# An antibody Fv against an ArsR/SmtB family transcription factor

The starting design was an antibody Fv set across a mostly helical face of an ArsR/SmtB family transcription factor from Micrococcales. All structures and binding outcomes described here were predicted by computer, not measured.

Target sequence: MSTEVTARTSVLRALADPVRARVVEELAAGPQPAGELARRVGVSAPTMSKHLRTLLAAGLVVDARGEGDARLRVFRLDGGPVEEVRTWLDRVQAGWDEQLAAYRRHVELRTTTGADG

Starting design: VH: EVQLQESGPSLVKPSQTLSLTCSVTGDSIADGDWSWIRKFPGNKLEYMGYIWFSGDIDYHPSLKSRISITRDTSKNQYYLQLNSVTTEDTATYYCARDDEGYWGQGTSVTVSS VL: DIVLTQSPATLSVTPGDSVSLSCRASQSVSSYLHWYQQKSHESPRLLIKYTDELASGIPSRFSGSGSGTDFTLSINSVETEDFGMYFCQQDLRHPLTFGGGTKLEIK

Numbering runs sequentially along each chain, without an antibody scheme. Heavy Y50, W52 and F53 lay along the target helix from A45 to L56, while heavy D33 and D99 formed salt bridges with target R53. The light chain's CDR-L3 hydrogen-bonded to target G42, S44 and T47.

## The tyrosines beside target K50 and P46

The first step changed light Y to S at position 50, and predicted binding stayed about level. The ring had rested against target K50, whereas serine made no lasting contact. Light D91 gained a salt bridge to that lysine, perhaps compensating. The starting design was kept.

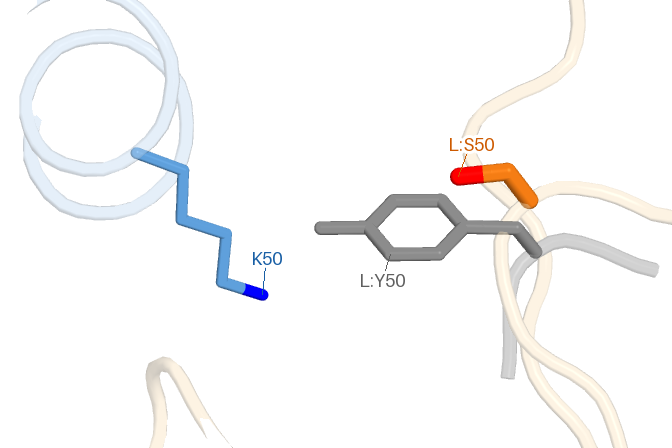
Light Y to S at position 50 near target K50, with the old side chain gray, the new one orange and target residues blue. Each close-up shows one of several predicted models, with close polar atoms joined by dashes; the discussion ignores those that don't recur across predictions.

With heavy Y to A at position 50, the design was predicted to bind more weakly. The tyrosine had covered target A45 and P46, and the variant could not be placed reliably. A methyl group probably left this nonpolar patch uncovered.

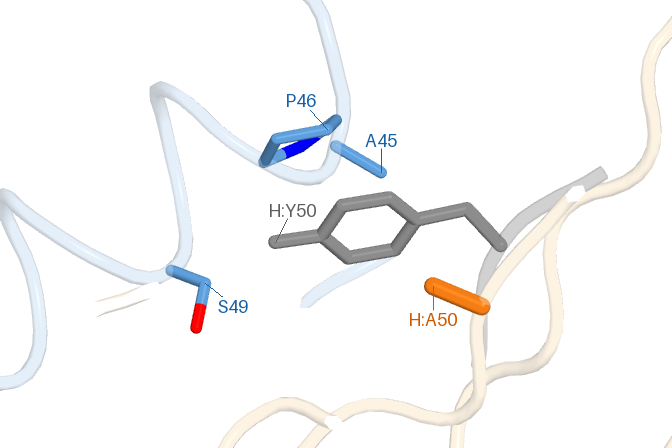
Heavy Y to A at position 50, with target A45, P46 and S49.

## The heavy loops near target R53

Heavy D to Y at position 31 came with heavy F to L at position 53, and the modelled interaction got much weaker. Heavy D31 had only grazed target R53, while heavy F53 had lain against target S49, L52, R53 and L56. No dependable pose emerged to separate their effects.

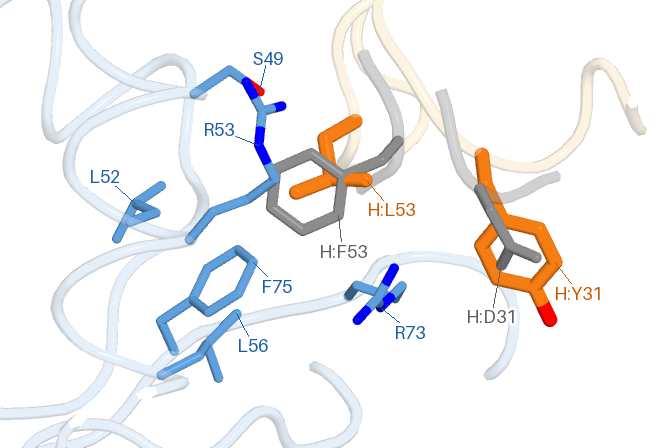
Heavy D to Y at position 31 and F to L at position 53, with target S49, L52, R53 and L56.

Made alone, heavy D to Y at position 31 was predicted to diminish binding sharply, again leaving the pose uncertain. It could therefore account for the previous loss by itself. The faint original contact explains little, though replacing an acid with a bulky ring near target arginines may have been unfavorable.

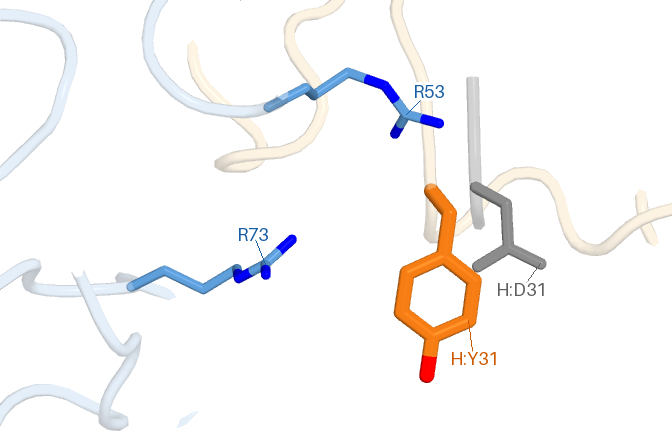
Heavy D to Y at position 31, with target R53 and R73.

## CDR-L3 and CDR-H2

The next step combined light L to T at position 92 with light R to T at position 93, and the variant was predicted to bind more weakly. The original residues had hydrogen-bonded to the backbone of target S44 and G42, respectively. The new pose was unresolved, but adjacent beta-branched residues might have distorted the loop.

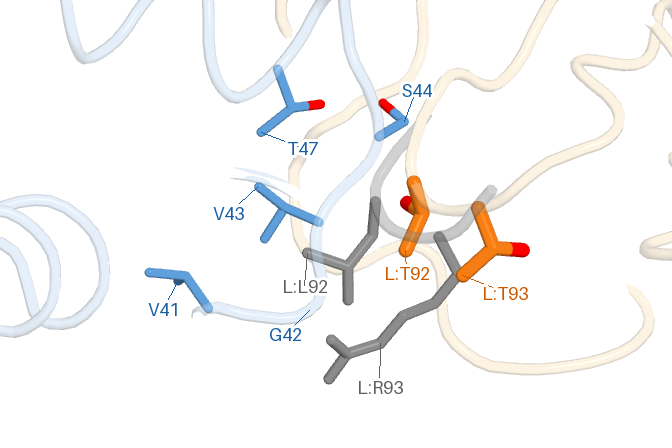
Light L to T at position 92 and R to T at position 93, with target G42, S44 and T47.

Heavy F to V at position 53, paired with light D to E at position 91, made the modelled interaction far weaker. The phenylalanine had spanned the target helix, and the aspartate had made backbone hydrogen bonds involving target S44 and T47. Valine has less reach than the ring, but without a credible pose neither change could be singled out.

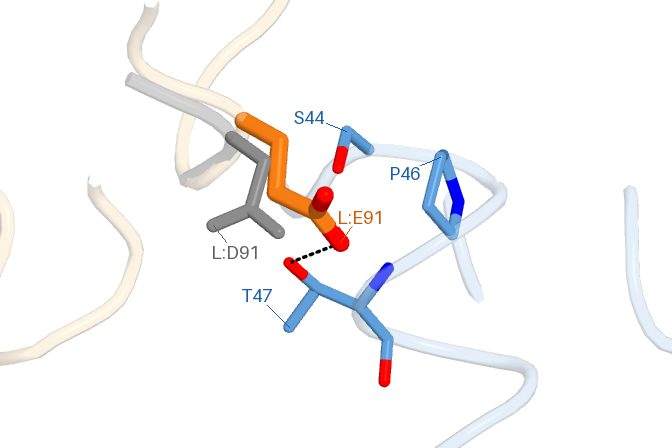
Light D to E at position 91, with target S44, P46 and T47.

A large drop in predicted binding followed heavy D to Y at position 56. The aspartate had nestled against target A34 and G35, hydrogen-bonding to the glycine backbone. Exposed backbone at a helix start suits a small acidic side chain, so tyrosine, which gave no settled pose, was probably a poor fit.

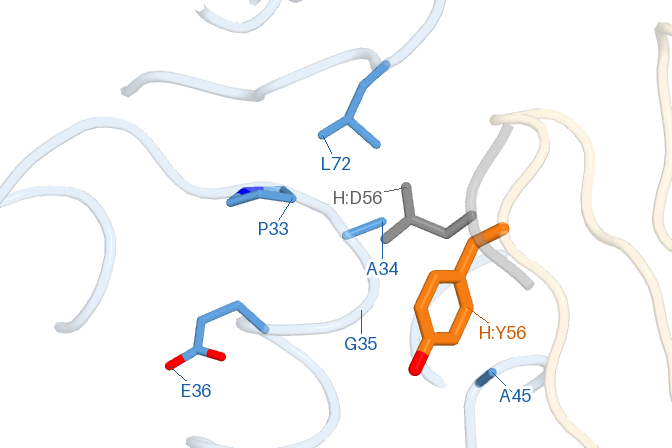
Heavy D to Y at position 56, with target P33, A34 and G35.

When heavy S to D at position 54 accompanied light Y to T at position 32, the design was predicted to bind much more weakly. The serine had touched target F75, and the tyrosine had leaned on target T47 and hydrogen-bonded to target H51. The complex became uncertain, and either a charge beside the target's ring or the lost tyrosine could have been responsible.

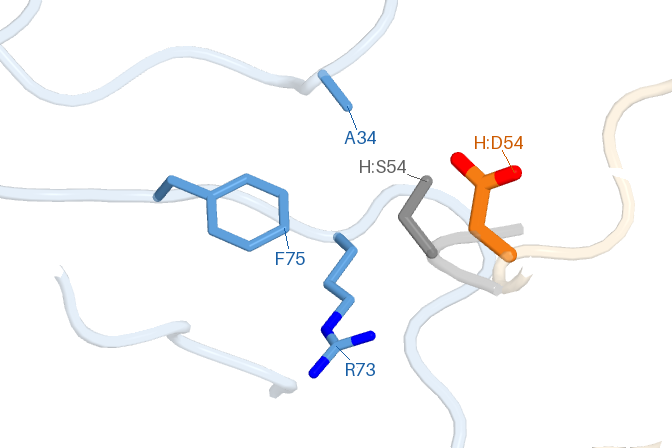
Heavy S to D at position 54, with target A34, R73 and F75.

Heavy F to Y at position 53 and heavy D to S at position 56 were together predicted to diminish binding greatly. No reliable arrangement was found. The added hydroxyl may have suited the leucines of the target helix poorly, or serine may have failed to replace the aspartate's bond to target G35.

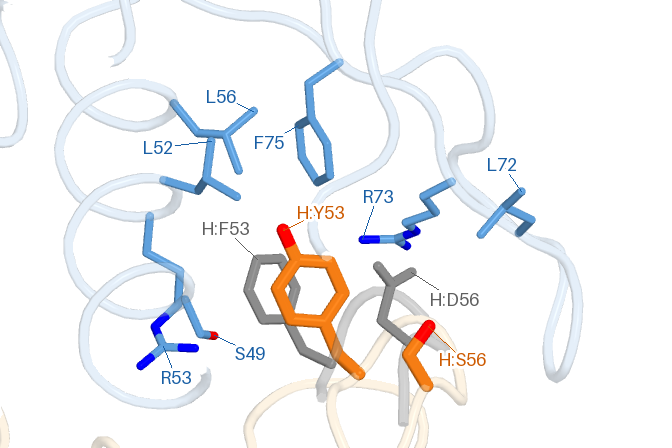
Heavy F to Y at position 53 and D to S at position 56, with target L52, R53, L56 and F75.

Heavy F to Q at position 53 with light L to I at position 96 left predicted binding essentially unchanged. Glutamine gave up the ring's helix contacts and only brushed target R73, while isoleucine kept target P46 and added target S44. The ring was thus dispensable in this pairing, which cautions against blaming its loss for earlier declines. The starting design remained the best design so far.

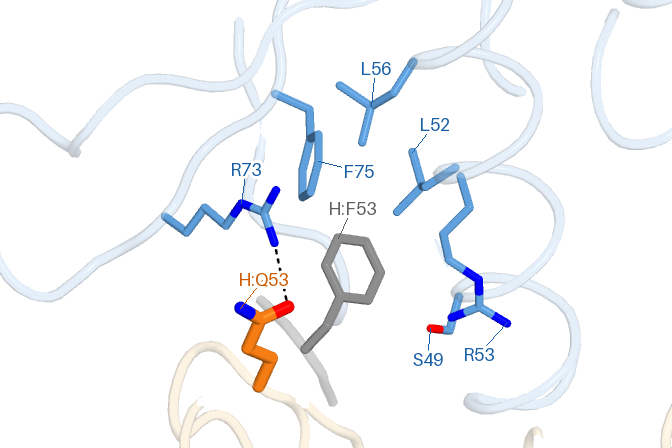
Heavy F to Q at position 53, with target S49, L52, R53, L56 and R73.

## Around target G42 to T47

Light R to K at position 93 was predicted to boost binding, and the change was carried forward. Both residues hydrogen-bonded to the backbone of target G42. Lysine preserved the positive charge with a smaller tip, but the contacts do not explain its advantage.

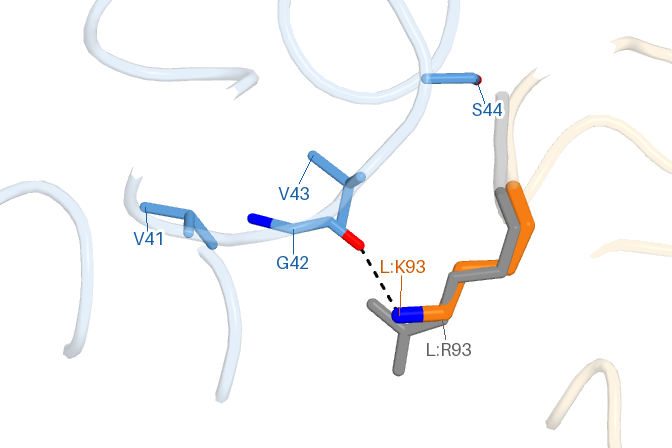
Light R to K at position 93, with target V41, G42, V43 and S44.

On that background came heavy D to E at position 58 and light D to E at position 91, and the modelled interaction got stronger. Heavy E58 kept its predecessor's contact with target A45 and added a hydrogen bond to that residue's backbone. Light E91 retained the bonds to target S44 and T47 and also met target P46. Extra reach plausibly helped at either site, and both changes were kept. This also cast suspicion on the valine that had earlier accompanied light E91, though the background differed.

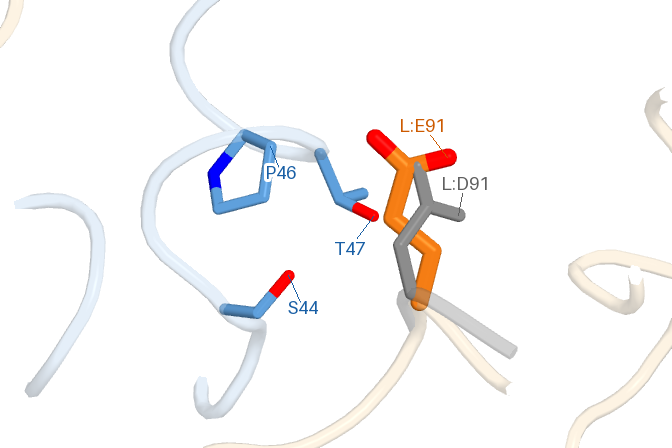
Light D to E at position 91, with target S44, P46 and T47.

With heavy W to H at position 52 and light L to Y at position 96, the design was predicted to bind far more weakly than the best design so far. The tryptophan had covered target A34, A45, M48 and S49, and the leucine had touched target P46. The pose was in doubt. Histidine may have been too polar, or tyrosine too bulky.

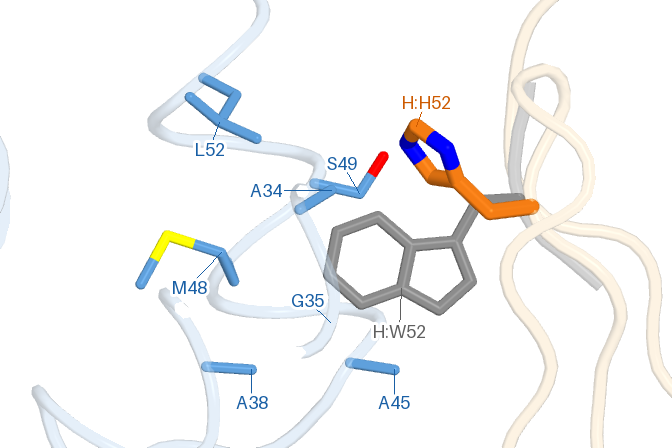
Heavy W to H at position 52, laid onto the earlier design's pose, with target A34, A45, M48 and S49.

Heavy D to W at position 98 arrived with light A to E at position 55, and this pair was predicted to bind more tightly, becoming the best design so far. Neither original residue had a stable target contact. The new indole settled against target P46, while the glutamate made no steady contact. Aromatic rings pair well with proline, making tryptophan the likelier contributor, although it was never tested alone.

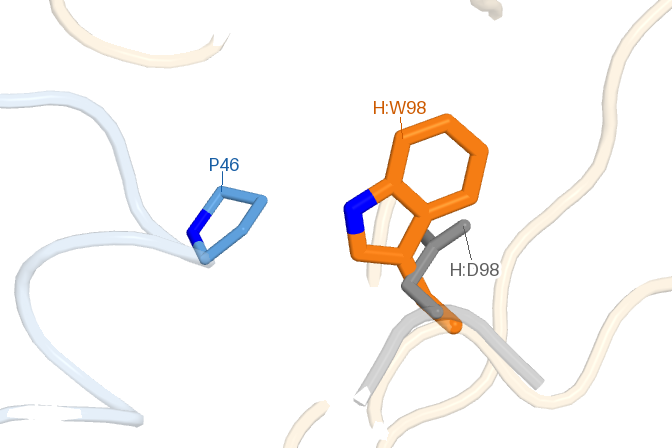
Heavy D to W at position 98, with target P46.

## Heavy position 52 and light positions 94 and 96

Predicted binding held about steady after heavy W to F at position 52 and light H to N at position 94. Phenylalanine kept most of the indole's contacts but lost target A38, and asparagine only skimmed target S44, where histidine had rested. A smaller nonpolar ring apparently sufficed, but neither change was adopted.

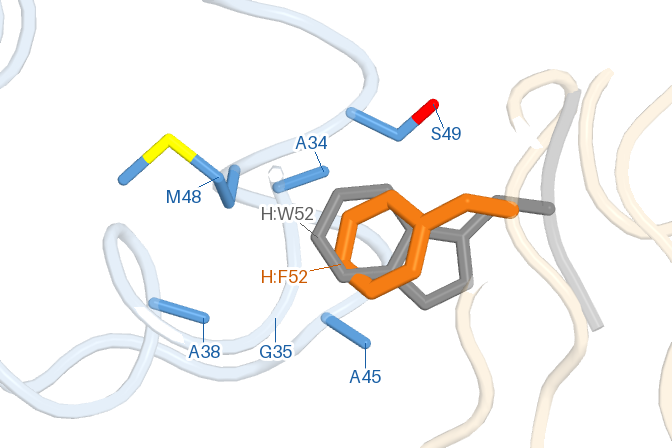
Heavy W to F at position 52, with target A34, A38, A45, M48 and S49.

Heavy W to M at position 52 with heavy G to L at position 55 made little difference to the modelled interaction. Methionine held target A34, A45 and S49 but lost target G35, A38 and M48. Leucine lay against target R71, which glycine had scarcely reached, possibly offsetting the loss. The pair was not retained.

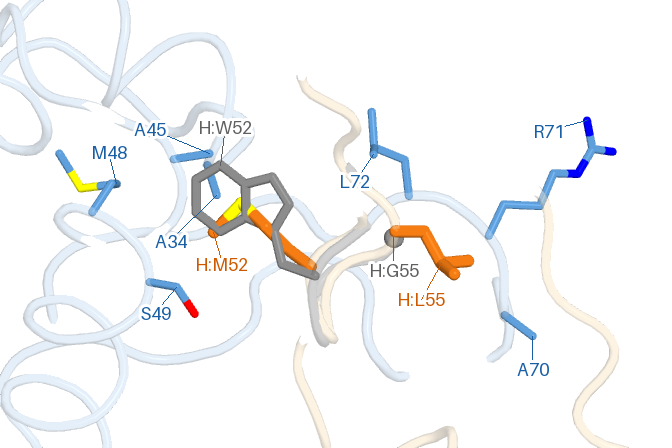
Heavy W to M at position 52 and G to L at position 55, with target A34, A45, S49 and R71.

Light H to N at position 94 and light L to V at position 96 were predicted to leave binding much the same, and were not carried forward. The replacements still touched target S44 and P46, respectively, suggesting that both sites tolerated smaller side chains.

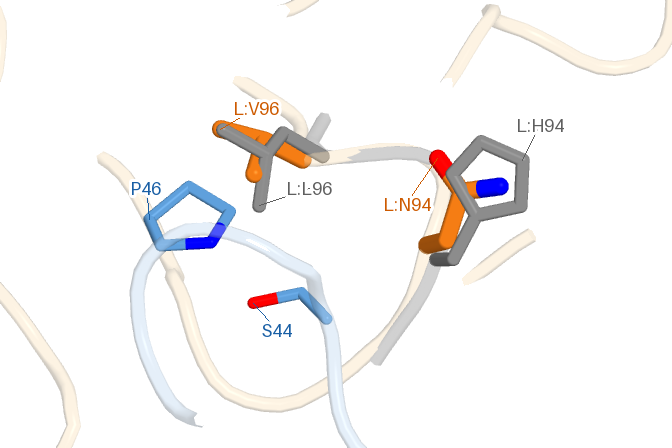
Light H to N at position 94 and L to V at position 96, with target S44 and P46.

## The assembled interface

The best design overall carried heavy E58 and W98 with light E55, E91 and K93. It had a confidently modelled interface and was predicted to bind much more tightly than the starting design.

Final design: VH: EVQLQESGPSLVKPSQTLSLTCSVTGDSIADGDWSWIRKFPGNKLEYMGYIWFSGDIEYHPSLKSRISITRDTSKNQYYLQLNSVTTEDTATYYCARWDEGYWGQGTSVTVSS VL: DIVLTQSPATLSVTPGDSVSLSCRASQSVSSYLHWYQQKSHESPRLLIKYTDELESGIPSRFSGSGSGTDFTLSINSVETEDFGMYFCQQELKHPLTFGGGTKLEIK

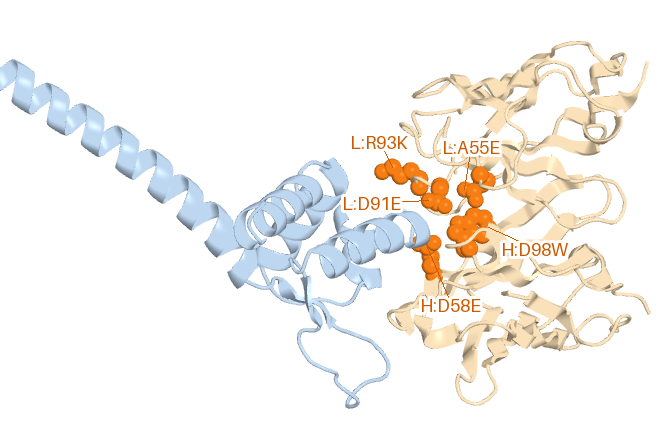
The whole final complex, with the target pale blue, the binder pale orange and side chains that differ from the start as orange spheres.

## What this target wants

The predictions favored nonpolar cover around target A45 and P46: tyrosine at heavy 50, probably tryptophan at heavy 98, and an aliphatic residue at light 96. Heavy 52 accepted tryptophan, phenylalanine or methionine in the combinations tried. Heavy F53 covered the helix, although glutamine was tolerated in one pairing.

Around that core, the predictions favored polar groups reaching exposed target backbone: heavy D56 at G35, heavy E58 at A45 and light K93 at G42, with light E91 beside S44 and T47. Acidic heavy D31, D33 and D99 lay near target R53, though the latter two were never varied.

The clearest things to avoid were tyrosine at heavy 31 or 56 and alanine at heavy 50. Other predicted losses came from paired changes, so they warn against those combinations without convicting either member.